# Designing a minibinder for ribosomal RNA small subunit methyltransferase G

The surface our binder covers is a pair of helices beside a strand and its neighboring loops, where hydrophobic side chains lie among glutamates and arginines. It belongs to ribosomal RNA small subunit methyltransferase G from Chloroflexota.

Target sequence: MDELLAWGQPFGLSLTPGQIEQFRIYESLLLEWNERISLTAIRDPREIRIRHFLDSLTCATVTGALDGRSLIDIGSDAGFPGLPLKILFPGLKLTLVDSVAKKARFLELVAVELGLRDVVVVTERAEVLGRDSAFREQFDWAVARAVAELRVLVEYLLPLCRVGGAMLAQKGESAAAEARAATPAIERLGGGEARLSVVQLPDTDQPHHLIVVPKTRPTDGRYPRRAGMPVKRPL

The starting binder, a helical protein of 72 residues: MRRIFRKLFRKLSPEQRELFIEFYRAIIRFRKNPNRATHRIVFALWRDLFDSLDRKQRKLLREFVFYHLIRD

A model of the two together, with the target as the first chain:
Amino acid sequence: MDELLAWGQPFGLSLTPGQIEQFRIYESLLLEWNERISLTAIRDPREIRIRHFLDSLTCATVTGALDGRSLIDIGSDAGFPGLPLKILFPGLKLTLVDSVAKKARFLELVAVELGLRDVVVVTERAEVLGRDSAFREQFDWAVARAVAELRVLVEYLLPLCRVGGAMLAQKGESAAAEARAATPAIERLGGGEARLSVVQLPDTDQPHHLIVVPKTRPTDGRYPRRAGMPVKRPL
Amino acid sequence: MRRIFRKLFRKLSPEQRELFIEFYRAIIRFRKNPNRATHRIVFALWRDLFDSLDRKQRKLLREFVFYHLIRD
């Protein structure tokens, strides 16, 4: 786990011994529980540290410090990027969303085992939360890692962002093409100009792309459309 | 099922046992009527119980949670 500290330094990331211990516990839980409830395809500890932990932490290069901020993480694939960011920024107010109950319960297990405060786990679809006044336009950051093409993700995420906030999507090599394709949807959803950043992960020639879309206007009340429609007929 | 409950219960102080019973009752209420309010109570009691336990007790709690809250 000392590797995670060393790999984070070029990105300006600093971890205390307590935070390193939290990542060690999190890795142990992932390895143990993946056998029980199929959380992630990645089973190698080194790949977890690079492809999950470090990958998540590099979001801080575009968000800045998150202490005192609110963040909602949609479809977080066993807590990514939300839980690593919560470890790095203990003052973050984190909401984790997963529509699969078993995955949501695992996220709660991690939060309890790591002693994390101000973590809320919601078992619901993003489209439903985007219409719920308790969640709609309430977050400084709405984030997701690569579970759908960007024009689908923007309909999940932008309705959750407060005006003056932003969404963040973690994407692979297709990030620029996806951002171009999503421009009409972004405009319809109250987003501004997408900004792309490239972050290089260690030990691979693997591009890591971060797409930030600022929330500049309220989202029209028609959006998000009902559950399933964004995937079926992307904007 | 009852076995993991008894295993953990035997290793708890009187104060910890009260917290554990409250947690178990909260799980039953949540499973009967799943909503944000019943869920929040489960999560709060889970955290309070966990904080009161040592490492061996926490390992048993993890098994209890798997069978009563996570597995379905």

Every structure and every verdict on binding here comes from computation, not experiment. Each variant is made from the best design so far, the parent sequence, and compared with it. Edited residues are always the binder's, and the partners they touch are the target's.

## Variant 1

What happens if we change aspartate 51 to asparagine, phenylalanine 66 to leucine and isoleucine 70 to threonine? Asp51 forms a salt bridge with Arg117. Phe66 rests on the target's Trp33 and Arg36, and Ile70 on Trp33 and Arg105.

Result: The variant scores far below the parent sequence and has no reliable predicted placement. Losing a charge pair and hydrophobic bulk together may be too costly.

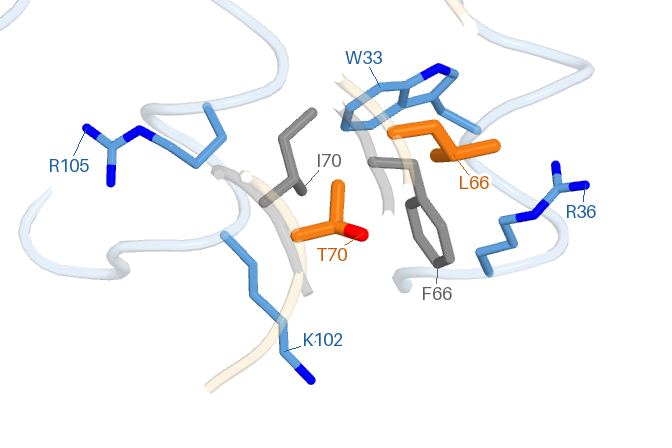
Isoleucine 70 to threonine and phenylalanine 66 to leucine, with old side chains gray, new ones orange, and target Trp33, Arg36, Lys102 and Arg105 blue. In every panel, a dashed line is a polar contact in that particular model; a bond that most other predictions lack is treated as absent in the text.

## Variant 2

How about arginine 36 to phenylalanine, arginine 47 to glutamate and arginine 62 to asparagine? Binder Arg36 pairs with Asp132 and touches Phe135, while Arg47 hydrogen-bonds to the Leu116 backbone beside Arg117. Arg62 lies across Leu29, Trp33 and Leu109, pairing with Glu32 and Glu113.

Result: This is computed to be strongly unfavorable. No dependable pose emerges, plausibly because the salt bridges of two binder helices disappear at once.

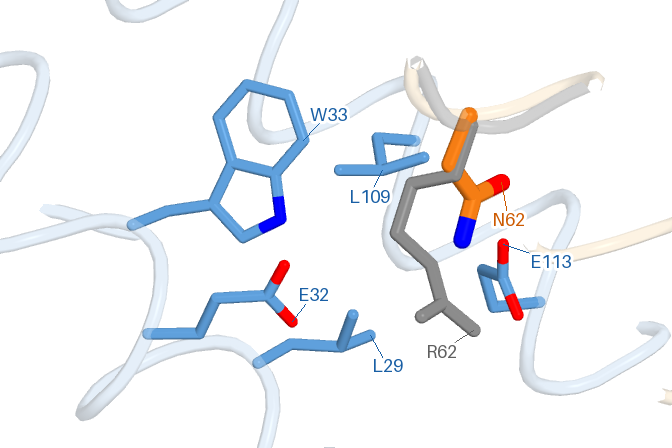
Arginine 62 to asparagine, laid onto the parent's pose, with target Leu29, Glu32, Trp33, Leu109 and Glu113.

## Variant 3

What do you expect from arginine 31 to lysine and arginine 71 to glutamate? Arg31, in helix 2, has no lasting partner, and Arg71, in the tail, only grazes Lys102.

Result: The variant scores about level with the parent sequence, which we keep. Lys31 stays free and Glu71 still just grazes Lys102, probably too loosely for its charge to matter.

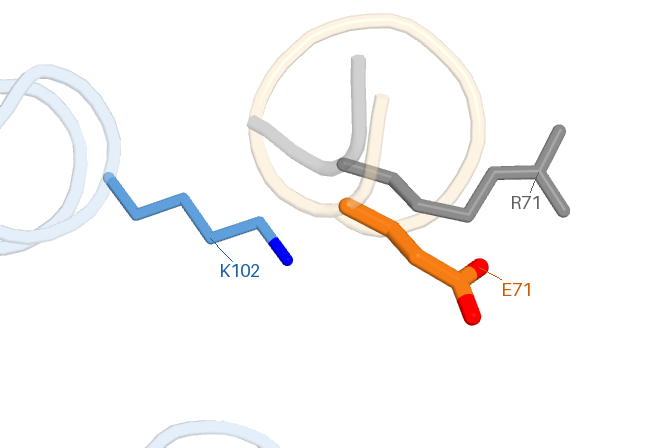
Arginine 71 to glutamate beside target Lys102.

## Variant 4

Where do arginine 62 to serine and leucine 69 to glutamate take us? Both sit in helix 4, with Arg62 bridging Glu32 and Glu113 and Leu69 leaning on Arg105.

Result: The pair is computed to be highly unfavorable, leaving the binder's position uncertain. Glutamate could in principle pair with Arg105, but that apparently cannot replace the lost bridges and packing.

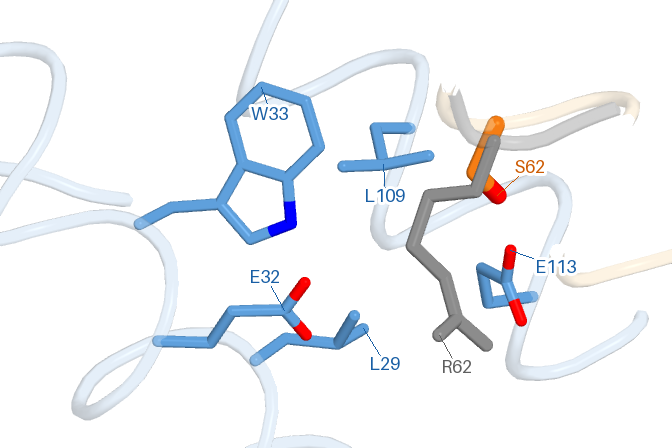
Arginine 62 to serine, laid onto the parent's pose, with target Leu29, Glu32, Trp33, Leu109 and Glu113.

## Variant 5

What follows from arginine 36 to isoleucine and aspartate 51 to tyrosine? From opposite ends of helix 3, these residues form salt bridges with Asp132 and Arg117, respectively.

Result: It scores far below the parent sequence. Ile36 loses touch with the target, and Tyr51 settles against Gly115. The helix has probably lost useful electrostatic tethers.

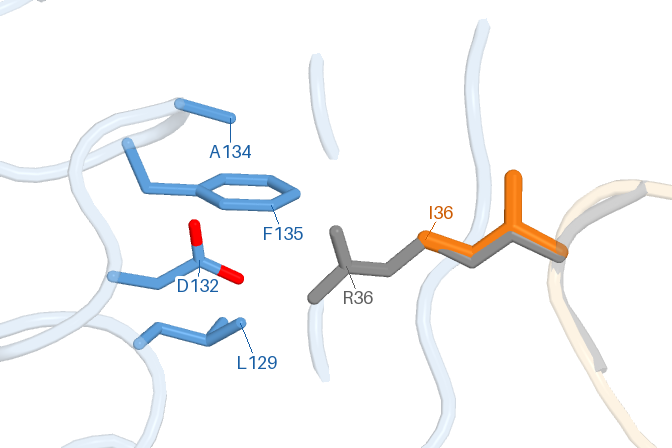
Arginine 36 to isoleucine near target Leu129, Asp132, Ala134 and Phe135.

## Variant 6

And aspartate 51 to glutamate with arginine 62 to lysine? Recall that Asp51 pairs with Arg117, and Arg62 with Glu32 and Glu113.

Result: The computed effect is roughly neutral, so the parent sequence stands. Glu51 keeps its bridge, while Lys62 pairs with Glu32 and touches Leu109. Preserving charge seems sufficient here, even with less packing.

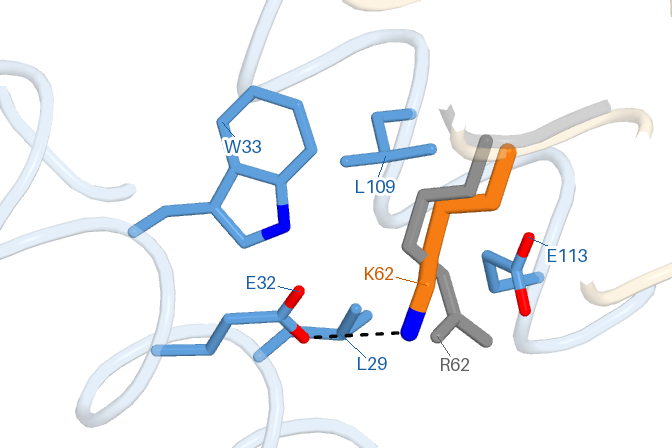
Arginine 62 to lysine among target Leu29, Glu32, Trp33, Leu109 and Glu113.

## Variant 7

What comes of histidine 39 to serine, tryptophan 46 to histidine and isoleucine 70 to leucine? In helix 3, His39 hydrogen-bonds to Arg105 and Glu108, and Trp46 covers Glu108, Leu109 and Val112. Ile70 touches Trp33 and Arg105.

Result: This variant scores above the parent sequence, and all three edits carry forward. Ser39 bonds to Glu108, His46 retains Leu109 and Val112, and Leu70 additionally reaches Phe106. Binder Phe30 now meets Arg105, and binder Phe43 meets Ala111. Smaller side chains may let helix 3 sit closer, though no edit can take sole credit.

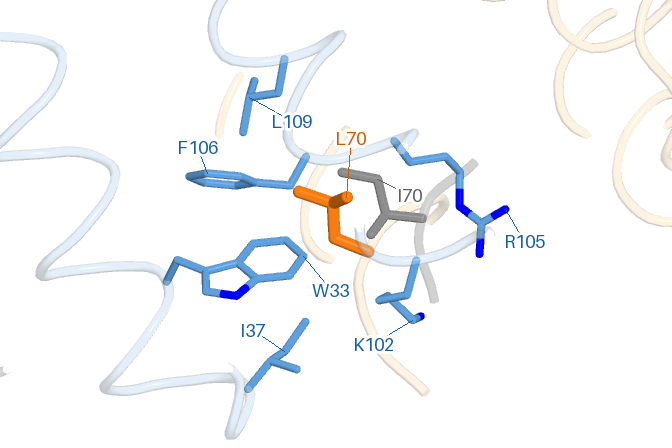
Isoleucine 70 to leucine near target Trp33, Arg105 and Phe106.

## Variant 8

How would you judge arginine 36 to phenylalanine, phenylalanine 43 to histidine and phenylalanine 66 to leucine? Binder Arg36 now only brushes the region around Asp132. Phe43 covers Glu108, Ala111 and Val112, and Phe66 touches target Arg36.

Result: The combination is computed to be very unfavorable. Reduced hydrophobic contact may contribute, but without a trustworthy pose we cannot tell.

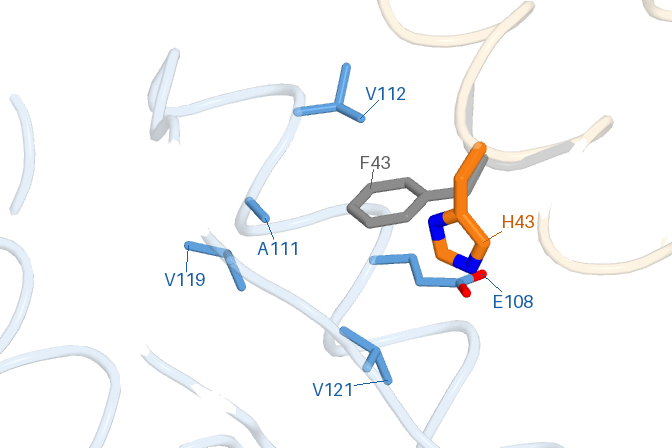
Phenylalanine 43 to histidine, laid onto the parent's pose, near target Glu108, Ala111 and Val112.

## Variant 9

What about arginine 29 to alanine, proline 34 to alanine and phenylalanine 43 to glutamine? Neither Arg29 in helix 2 nor Pro34 in the following loop has a steady partner. Phe43 lies on Glu108, Ala111 and Val112.

Result: Scoring far above the parent sequence, this variant replaces it. The Ala34 backbone hydrogen-bonds to that of Thr123, and Gln43 bonds to Glu108 and the Val119 backbone. The binder shifts, adding Ala104, Glu108 and Val121 to its Phe30 contacts while giving up some contacts farther along helix 3.

Alanine has the backbone NH that proline lacks, and glutamine can both donate and accept hydrogen bonds. Either or both may help fasten the binder along the target's strand.

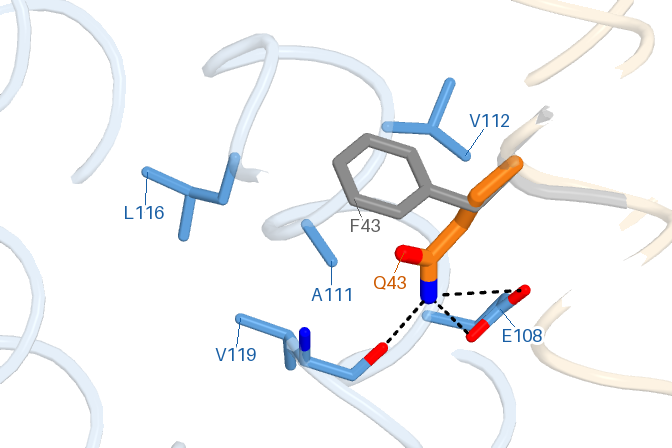
Phenylalanine 43 to glutamine, with the old binder laid onto the new pose, near target Glu108, Val112 and Val119.

## Variant 10

What if we change phenylalanine 30 to methionine and arginine 62 to glutamate? Phe30 nestles among Ala104, Arg105, Glu108 and Val121, and Arg62 pairs with Glu113.

Result: These edits are computed to be strongly unfavorable, and no convincing pose remains. Glu62 would face acidic residues, so repulsion is a likely cause, perhaps compounded by losing the ring.

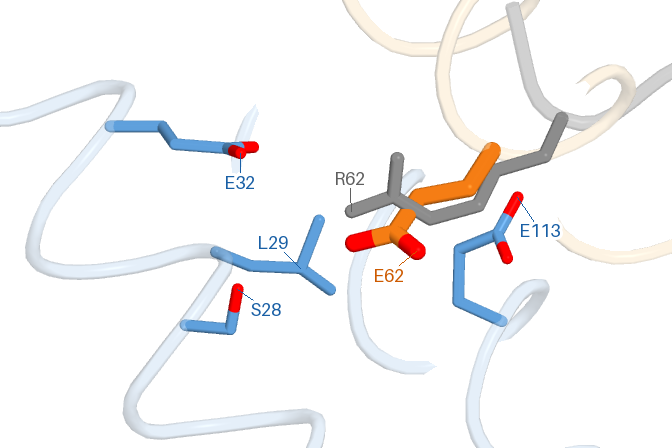
Arginine 62 to glutamate near target Ser28, Leu29, Glu32 and Glu113.

## Variant 11

How do valine 42 to leucine, glutamine 43 to phenylalanine and phenylalanine 66 to tryptophan fare? Val42 touches Glu108, Gln43 bonds to Glu108 and Val119, and Phe66 lies on Leu29, Glu32 and Leu109.

Result: Together they score far below the parent sequence. Leu42 disengages, Phe43 resumes its earlier packing, and Trp66 moves to target Trp33, Arg36 and Ile37. Added bulk and lost hydrogen bonds probably drive the accompanying shift, which pulls binder Phe30 from most of its partners.

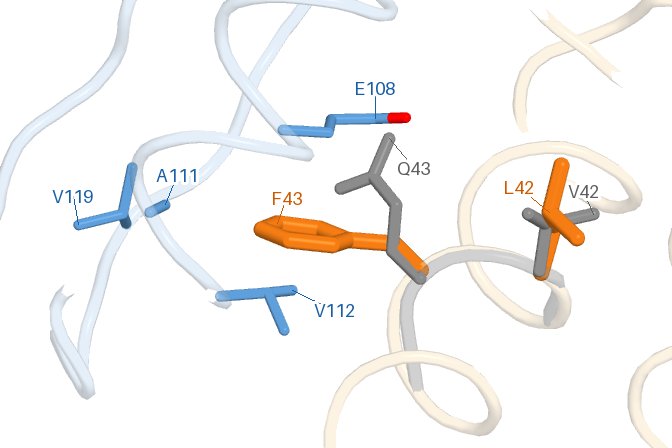
Glutamine 43 to phenylalanine and valine 42 to leucine, with the old binder laid onto the new pose, near target Glu108, Ala111, Val112 and Val119.

## Variant 12

What is your guess for phenylalanine 30 to leucine and arginine 36 to aspartate? Phe30 sits between the target's helix and strand, and binder Arg36 rests on Val120 and Phe135.

Result: The change is computed to be highly unfavorable. Neither new residue holds a contact, and the binder shifts, breaking its backbone bond to Thr123. Leucine may fill the site poorly, and aspartate may be repelled by target Asp132.

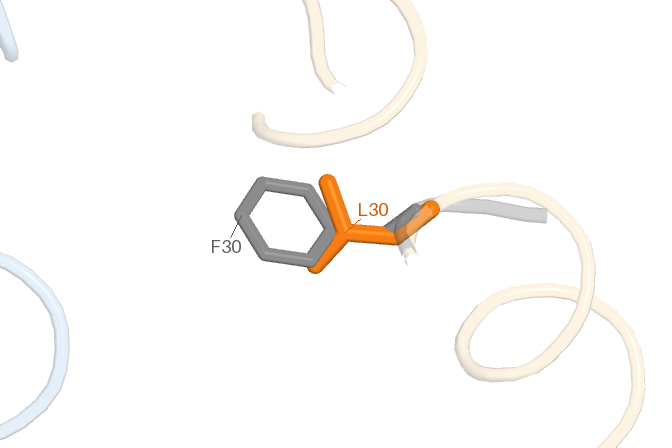
Phenylalanine 30 to leucine, with the old binder laid onto the new pose and no target residue close enough to draw.

## Variant 13

What do phenylalanine 30 to arginine and leucine 69 to tyrosine do? Phe30's partners include Arg105, while Leu69 now touches Glu108 and Leu109.

Result: The variant scores far below the parent sequence. Tyr69 touches Arg105 and bonds to Glu108, but Arg30 brings its positive charge near Arg105. Repulsion and lost ring packing could explain why the binder moves and releases the Thr123 backbone.

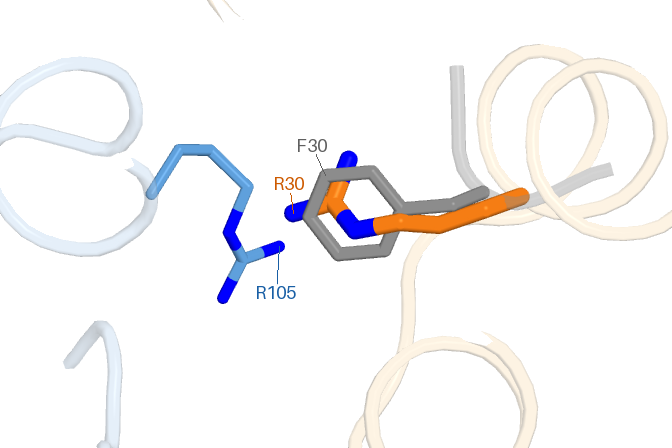
Phenylalanine 30 to arginine, with the old binder laid onto the new pose, beside target Arg105.

## Variant 14

What should we expect from lysine 59 to aspartate and histidine 68 to glutamate? Both lie in helix 4 without a steady target partner.

Result: The edits are computed to be favorable, and both join the parent sequence. Neither new residue engages the target. Binder Leu69 trades Glu108 for Trp33, and Leu70 trades Arg105 and Leu109 for target Arg36. The contacts do not clearly explain the gain, though tempering the binder's large positive charge may help.

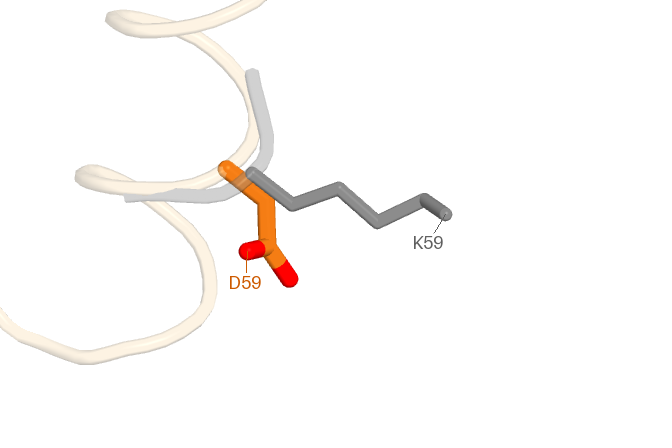
Lysine 59 to aspartate, with no target residue close enough to draw.

## Variant 15

How about phenylalanine 30 to valine, tyrosine 67 to histidine and leucine 69 to valine? Phe30 reaches Ala104, Arg105, Glu108 and Val121, Tyr67 skims target Arg36, and Leu69 contacts Trp33, Arg105 and Leu109.

Result: This set scores far below the parent sequence. Val30 scarcely reaches Arg105, His67 is free, and Val69 trades Leu109 for Lys102. The valines may be too short to hold the pose, which shifts and loses the Thr123 bond.

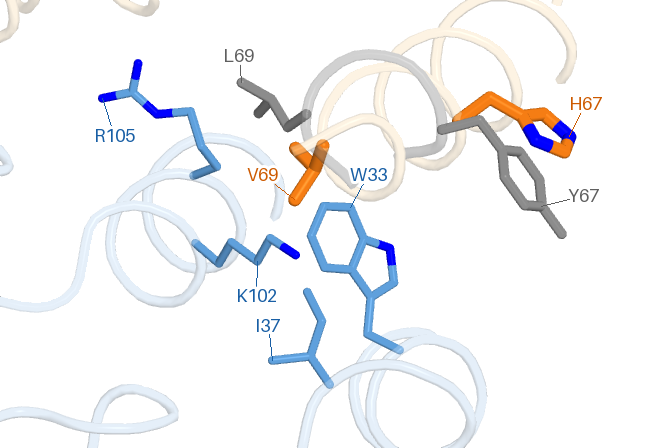
Leucine 69 to valine and tyrosine 67 to histidine, with the old binder laid onto the new pose, near target Trp33, Ile37, Lys102 and Arg105.

## Variant 16

Where do arginine 36 to leucine and serine 39 to glutamine lead? Binder Arg36 touches Phe135. Ser39 tucks against Val120 and Val121, bonding to Glu108 and the Val121 backbone.

Result: The pair is computed to be very unfavorable. Leu36 contacts Val122 and Phe135, but Gln39 merely skims the strand, and binder Phe30 loses most of its partners as the pose shifts. Glutamine is probably too long for serine's niche.

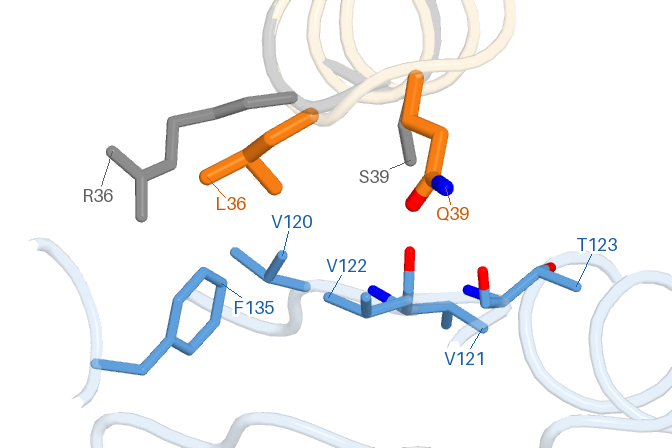
Serine 39 to glutamine and arginine 36 to leucine, with the old binder laid onto the new pose, near target Val120 through Thr123 and Phe135.

## Variant 17

What happens with histidine 46 to tyrosine, phenylalanine 66 to valine and leucine 69 to valine? His46 touches Val112. Phe66 covers Leu29, Glu32, Trp33 and Leu109, and Leu69 meets Trp33, Arg105 and Leu109.

Result: It scores far below the parent sequence. Tyr46 keeps Val112, but Val66 retains only Trp33 and Val69 only Arg105. Thinner packing by helix 4 is the likely cause.

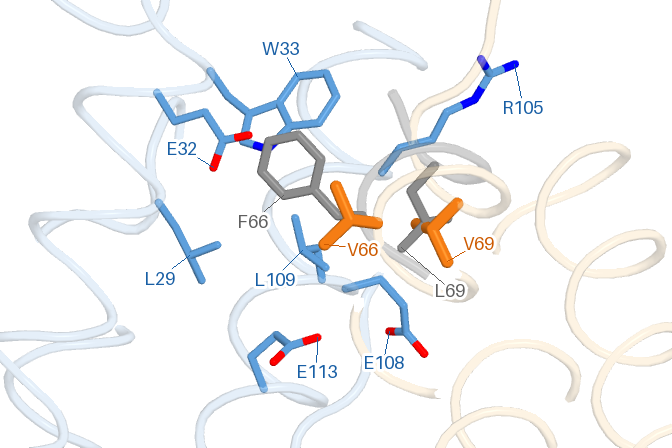
Phenylalanine 66 to valine and leucine 69 to valine near target Leu29, Glu32, Trp33, Arg105 and Leu109.

## What does this target want?

The best design is variant 14, which also carries the edits of variants 7 and 9. It scores far above the starting binder, with a confidently predicted interface.

Final sequence: MRRIFRKLFRKLSPEQRELFIEFYRAIIAFRKNANRATSRIVQALHRDLFDSLDRKQRDLLREFVFYELLRD

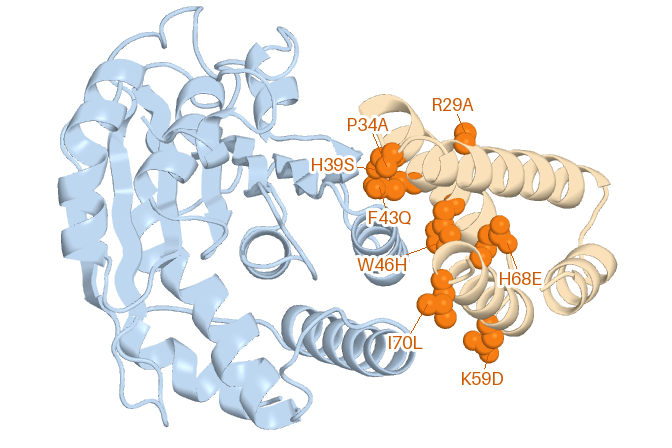
The whole final complex, with the target pale blue, the binder pale orange, and side chains that differ from the start as orange spheres.

Because edits came in groups, preferences at single positions are inferences. Along the target's strand, the predictions favor backbone hydrogen bonds from the binder's Ala34, small polar Ser39 and longer Gln43, with the latter two also engaging target Glu108. Beside them, they favor phenylalanine at position 30, between the target's helix and strand.

Over the target's Trp33 and Leu109 patch, they favor the binder's substantial hydrophobic residues Phe66, Leu69 and Leu70. They also favor a positive side chain at binder position 62, facing the target's glutamates, and keeping arginine at position 36 near target Phe135. Acidic residues suit positions 59 and 68, outside the contact surface.

The predictions argue against replacing the binder's Phe30, enlarging Ser39, removing the positive charge at 62, or shrinking the side chains at 66 and 69.